Interviewer: The target is the phage gp6-like head-tail connector protein: MWYPAKVTTAATAEPVTLDDVKRRLRVDFADEDVDIELMIASARDHAEKYCNVLFAEQTVELKCDCWGDLARLPVAPVSSVTSIAYVDTDGATQTLAADAYEQRLEGLEPAIVLAYGKQWPAIRSGSRITVTAVAGYEEAPPAVKHALLLFIADAYGTRENSKVDDWTALDALLCNFRRG

The starting antibody Fv is: VH: QVQLTESGPGLVAPSQSLSITCTVSGFSLSDYDIHWVRQPPGKGLEWLVVILEDGKAFYNSALKSRLSISKDNSKSQVFLKMNSLQTDDTAMYYCARLRGRHYWGQGTTLTVSS VL: DIELTQSPATLSVTPGDSVSLSCRASQSVFFFLHWYQQKSHESPRLLIKYIKYSMSGIPSRFSGSGSGTDFTLSINSVETEDFGMYFCQQSADGTYTFGGGTKLEIK

Co-folded model of the target and the binder:
Amino acid sequence: MWYPAKVTTAATAEPVTLDDVKRRLRVDFADEDVDIELMIASARDHAEKYCNVLFAEQTVELKCDCWGDLARLPVAPVSSVTSIAYVDTDGATQTLAADAYEQRLEGLEPAIVLAYGKQWPAIRSGSRITVTAVAGYEEAPPAVKHALLLFIADAYGTRENSKVDDWTALDALLCNFRRG
Amino acid sequence: QVQLTESGPGLVAPSQSLSITCTVSGFSLSDYDIHWVRQPPGKGLEWLVVILEDGKAFYNSALKSRLSISKDNSKSQVFLKMNSLQTDDTAMYYCARLRGRHYWGQGTTLTVSS
Amino acid sequence: DIELTQSPATLSVTPGDSVSLSCRASQSVFFFLHWYQQKSHESPRLLIKYIKYSMSGIPSRFSGSGSGTDFTLSINSVETEDFGMYFCQQSADGTYTFGGGTKLEIK
């Protein structure tokens, strides 16, 4: 079973910039910059929860209970797995050799599988396996950027009173990026 | 510095009308929405109405028939009117700016009593 | 027409306890859910905007979480200055609805 992911290196950029949003809103003053930045972060977080996908690239630490959990990583997309650490039966932290596993990171179903002819090492009962990975889109898909911009523009223009139909349309734009 | 100050009659008889004024400073009413919120003694907050920078207004649906809002941008004043006052309209009335950083006035008490 | 239901209505605790205040919306408010604190004889004060983003000057012991219809304000290690009323507020539909409030009081 997977535990909640820990961000070890935060994303340096949101999928859409403050300037992009202000241009869409036709706002040329700075008084609301902080609120708009919170709206950008909130909209990204909503889209990430709706899609079960990270739309900003970051380094994460992922913990699980057993080797079998690696068959489906808890975050997507994953561009690389940096390391896999475990606690051996003597209680020492070890790094799994990179030739012991294959990274199957294409698409939204990233997996780590045992390499041909290799074995998973024994781990201390009750310990956790730690996967360090680079996860999230380096550049969010253009359709996701567009959906975020439309959502923010609609919420701003209606004083956050968007209709239920508008919310349904946003979710429909995002559904093609959902990880099941 | 951003400030909002409410002023009103204090005591009003039932069935009469209320007019209360919010005077703002430190920002322009042509740039910001102003909200009215009330709080009966010992009870929670009840949102009443917002007037947008362009003069459009949205009302609490339960109170819409009794409320009207207007403003004078040149005087930096927002006016709330409420008709057919009842004793349960007794409350503290606040005006607030709730877009961006939130600013609240100190409130003005309205008592509806014979 | 969005209703916010806060629970419990009153929460009696000793300073140092950690607590959670619940807010449930009658329909989704997405991320347009905010938390206010109101101390006796004061105007409401915004603590947290958009579910989880603390305002400037708010102690780190306050945190928000939730999504859609179910939201939580958490206070780790309550201090004596934290006693008062807490309201959730939504801004998703152009009307601004407040919850009925949770009173946090000393046990």

Designer: All structures and changes in binding here are computed predictions, not measurements.

Interviewer: Numbering runs sequentially, with H: marking the heavy chain, L: the light, and no prefix the target. The first candidate has L:Q27W, L:F31H and L:F32W, in CDR-L1. L:Q27 grazes V164, L:F31 packs against S42, A43, H46 and F151, and L:F32 against A155 and W167. Does predicted binding improve?

Designer: No, it declines sharply, and no reliable pose emerges. Polar histidine may suit that largely nonpolar patch poorly, or the tryptophans may crowd it.

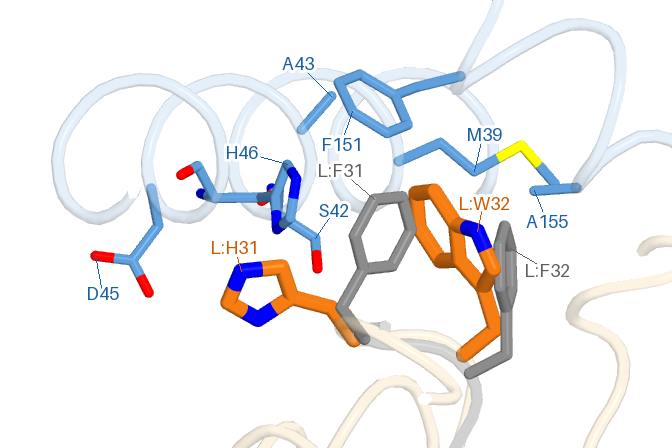
L:F31H and L:F32W near S42, H46, F151 and A155, with old side chains gray, new ones orange and target residues blue. Dashes in these pictures mark polar contacts in a single prediction; the text goes by what most predictions agree on, which may be fewer bonds.

Interviewer: Next come L:F30V, L:F32L and L:G94I. L:F30 rests on H46 and W167, and L:G94 skims R159. My colleague expects weaker binding than the starting design, our current lead. Is that so?

Designer: Yes, it is predicted to be far weaker, with no dependable placement. Valine may be too small to span those two rings, though the mutations can't be separated.

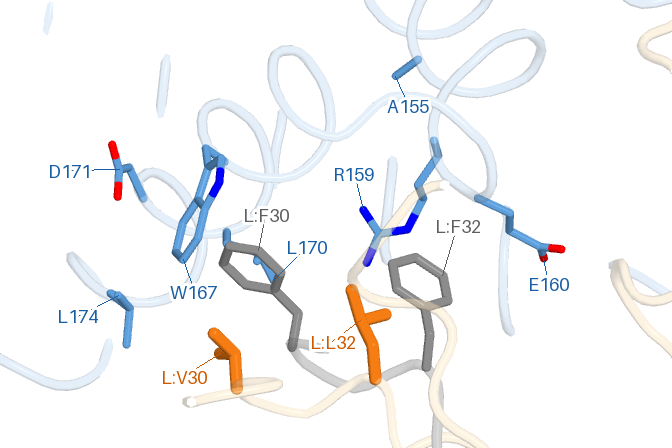
L:F30V and L:F32L with A155, R159 and W167.

Interviewer: Would I regret ordering L:F32I, L:Y50E and L:Y53H? In CDR-L2, L:Y50 hydrogen-bonds to D35 and lies against L38, M39 and S42, while L:Y53 touches L38 and A41.

Designer: Probably; predicted binding gets much worse, and the pose is uncertain. Glutamate would put negative charge beside D35 and remove a ring from a greasy helix face.

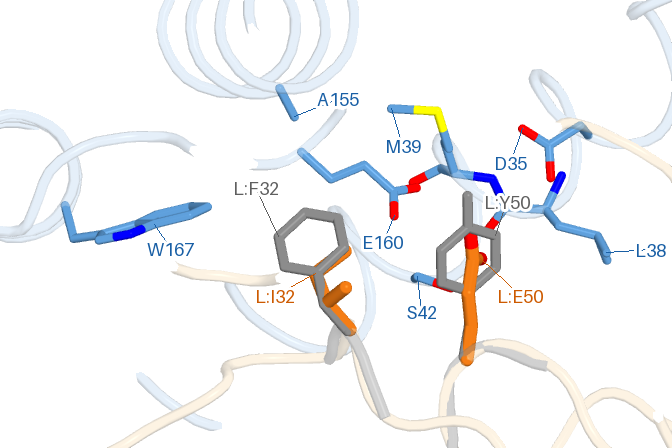
L:Y50E and L:F32I, laid onto the earlier pose, with D35, L38, M39 and A155.

Interviewer: In which direction do H:F58I, L:F31N and L:S91D push binding? Of the old residues, only L:F31 holds steady contacts, around H46 and F151.

Designer: Steeply downward in the prediction, with no convincing pose. Again a polar residue replaces L:F31, possibly sacrificing nonpolar packing.

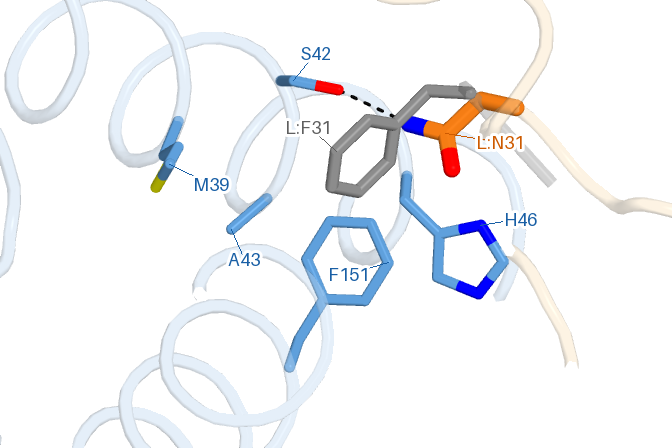
L:F31N with S42, A43, H46 and F151.

Interviewer: Say what L:F32V, L:Y50F and L:A92E do to the interaction. The first two sit by A155 and D35 respectively; L:A92, in CDR-L3, brushes S162 and W167.

Designer: Nothing notable; the modelled interaction holds, and the current lead stays. L:V32 keeps A155 but loses W167, and L:F31 gains A155. L:F50 retains its packing without the hydrogen bond, while L:E92 approaches the like-charged D154. Gains and losses may cancel.

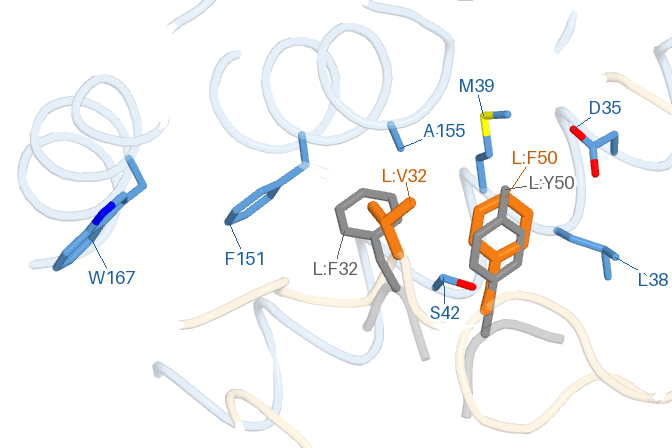
L:Y50F and L:F32V with D35, L38, M39 and A155.

Interviewer: Do L:F30L and L:Y53G improve on the current lead? They replace the rings covering H46 and W167, and L38 and A41.

Designer: No, predicted binding falls greatly, without a trustworthy pose. Leucine lacks a flat aromatic face and glycine has no side chain, so both patches probably lose cover.

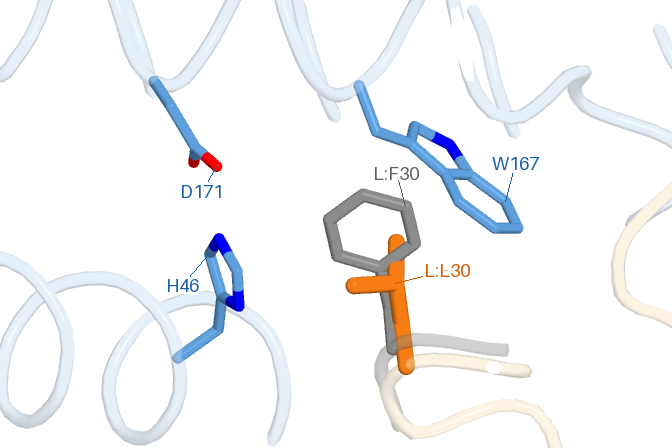
L:F30L with H46, W167 and D171.

Interviewer: My colleague suspects L:F32L with L:A92E binds more poorly. These are the positions by A155 and W167, and by S162. Do you agree?

Designer: No, it is predicted to bind more strongly and becomes the current lead. L:L32 touches A155, which L:F31 also reaches. L:E92 sits near D154, so charge doesn't explain the gain. The similar candidate that only broke even suggests leucine at L:32, the L:Y50 hydroxyl, or both are helpful.

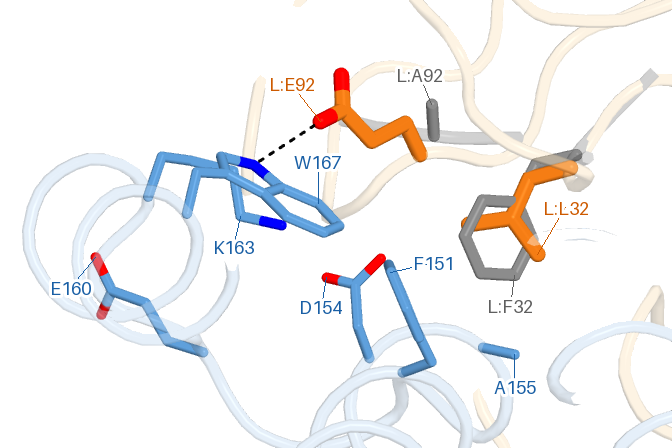
L:F32L and L:A92E with D154, A155, K163 and W167.

Interviewer: Would I regret adding H:E53Y, L:F30Y and L:Y53V? H:E53 has no stable partner, L:F30 now meets H46, F151 and W167, and L:Y53 meets L38 and S42.

Designer: Probably; computed binding is far worse. H:Y53 packs against R159 and hydrogen-bonds to its backbone, and L:Y30 keeps the same neighbours, but L:V53 loses S42. Those contacts hardly explain so large a drop.

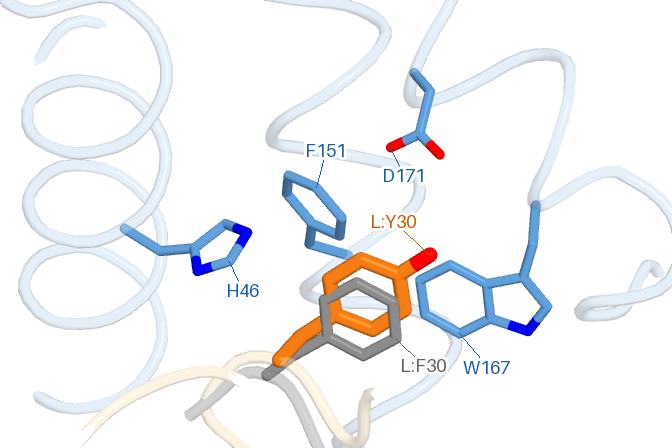
L:F30Y with H46, F151, W167 and D171.

Interviewer: Which way do H:D31R, H:L52Y and L:D93S move binding? Neither heavy-chain residue, in CDR-H1 and CDR-H2, has a steady contact in the current lead, and L:D93 just reaches K163.

Designer: Upward, by prediction, and all three carry forward. H:R31 forms a salt bridge with D28 and leans on F29. H:Y52 packs against R159, H:D54 gains a salt bridge to it, and L:S93 makes no lasting contact. Engaging both target loops plausibly helps.

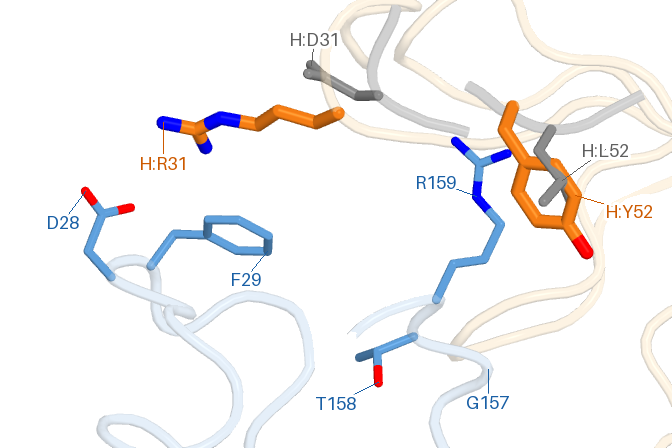
H:L52Y and H:D31R with D28, F29 and R159.

Interviewer: Say what H:S30T, H:K56G and L:V29I do. None of these CDR residues contacts the target consistently.

Designer: They tighten the predicted interaction, giving a new current lead. The replacements make no steady contacts either. H:D33 gains a hydrogen bond to T158, while H:R31 loses its D28 bridge and H:Y32 lets go of E32. The benefit may be indirect, through loop shape or less positive charge near R159.

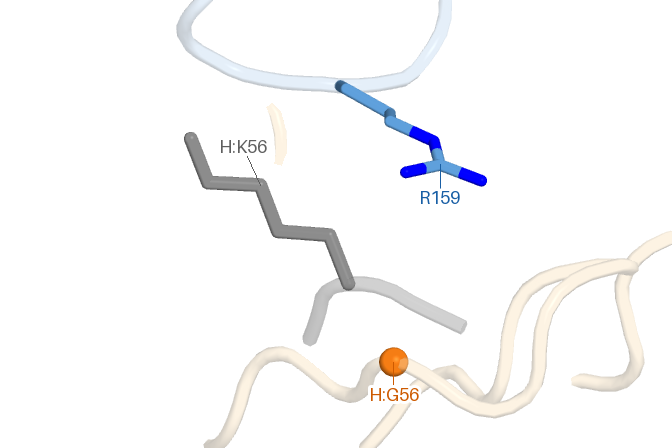
H:K56G with R159.

Interviewer: Is binding improved by H:Y32H and L:F30N? H:Y32 grazes D31, and L:F30 sits against H46, F151 and W167.

Designer: No, predicted binding declines. H:H32 hydrogen-bonds to E32 and L:N30 to H46, but L:N30 loses F151. The H:D33 bond to T158 and an H:E53 bridge to R159 also go. The new polar contacts apparently don't repay those losses.

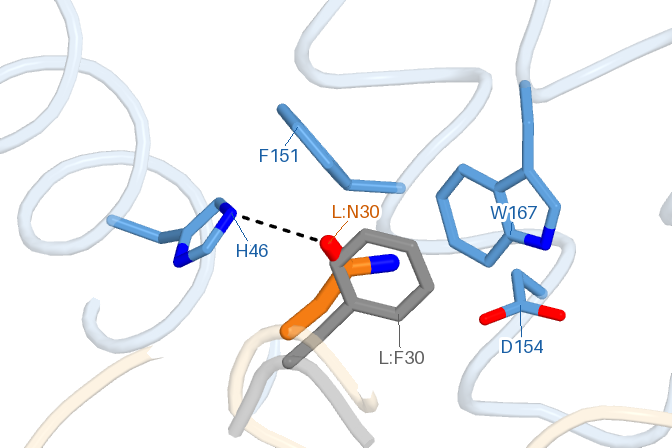
L:F30N with H46, F151 and W167.

Interviewer: H:Y52 rests on R159, L:Y53 on L38 and S42, and L:Y96 skims T158. Is my colleague right to expect poorer binding from H:Y52F, L:Y53L and L:Y96S?

Designer: Yes, the prediction is weaker. H:F52 touches T158 and R159, but L:L53 keeps only L38 and L:S96 has no steady partner. Polar links to T158, R159 and K163 disappear, perhaps outweighing the extra packing.

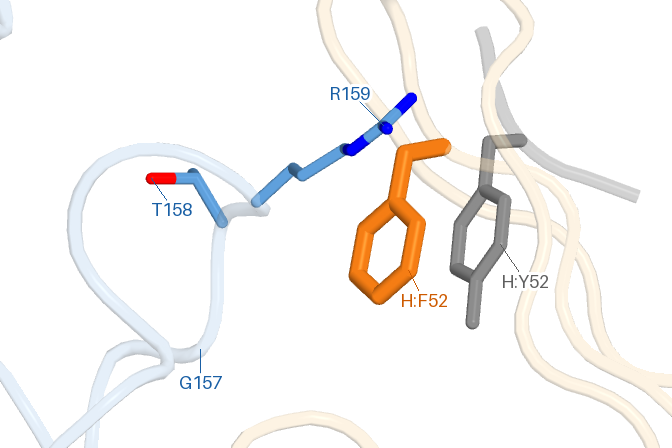
H:Y52F with G157, T158 and R159.

Interviewer: Would I regret H:G100Y, L:L32F and L:E92Q? H:G100, in CDR-H3, brushes D35, L:L32 touches A155, and L:E92, near D154, hydrogen-bonds through its backbone to K163.

Designer: Probably; modelled binding is much worse. H:Y100 presses on D35 and L:F32 on D154 and A155, while L:Q92 only grazes D154. Hydrogen bonds to K163 and T158 vanish. Added bulk may displace the loops, and removing the like charge doesn't rescue the candidate.

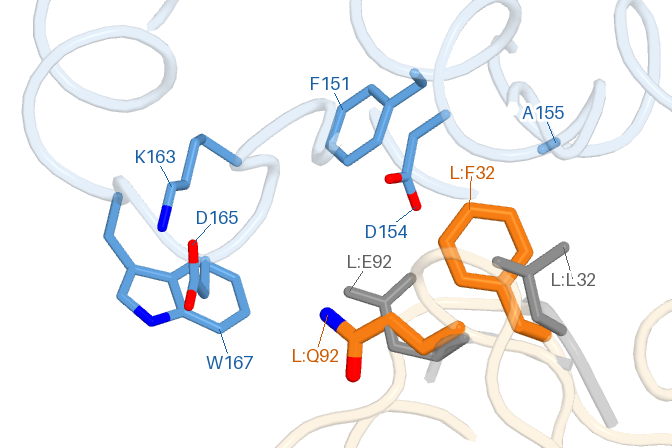
L:L32F and L:E92Q with D154, A155 and K163.

Interviewer: Where do L:F31T and L:L32V push binding? L:F31 covers S42, A43, H46, F151 and A155, and L:L32 shares A155.

Designer: Far downward, as predicted against the current lead. L:T31 retains only S42, while L:V32 keeps A155. Losing the ring that spans two helices is the likeliest cause.

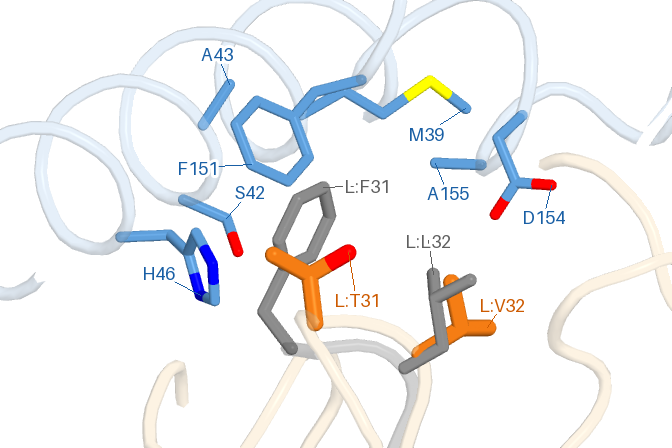
L:F31T and L:L32V with S42, H46, F151 and A155.

Interviewer: Which design is best overall?

Designer: The one carrying H:S30T, H:D31R, H:L52Y, H:K56G, L:V29I, L:F32L, L:A92E and L:D93S. It is predicted to bind far better than the start, with moderate confidence in the interface: VH: QVQLTESGPGLVAPSQSLSITCTVSGFSLTRYDIHWVRQPPGKGLEWLVVIYEDGGAFYNSALKSRLSISKDNSKSQVFLKMNSLQTDDTAMYYCARLRGRHYWGQGTTLTVSS VL: DIELTQSPATLSVTPGDSVSLSCRASQSIFFLLHWYQQKSHESPRLLIKYIKYSMSGIPSRFSGSGSGTDFTLSINSVETEDFGMYFCQQSESGTYTFGGGTKLEIK

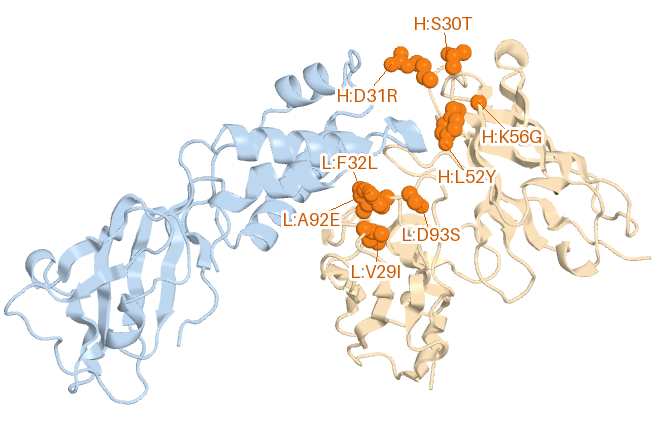
The final complex, with target pale blue, binder pale orange and side chains that differ from the start as orange spheres.

Interviewer: What does this target want from a binder?

Designer: The predictions favor aromatic cover on its helices: phenylalanines at L:30 and L:31 over H46, F151 and their neighbours, and tyrosines at L:50 and L:53 around L38. Beside A155, they favor a medium-sized leucine at L:32.

Around that core, L:K49, L:K52 and H:R99 supply positive charge for D35, D45 and E32. R159 is met by the H:Y52 ring and the acids H:E53 and H:D54, while H:R31 rests on F29. Hydrogen bonds join H:D33 to T158, and the L:S91 and L:E92 backbone to K163.

The predictions disfavor small or polar replacements for the light-chain rings at L:30, L:31 and L:53, acid beside D35, and added bulk at L:32 or H:100. Since mutations always come in groups here, each single-position preference remains an inference.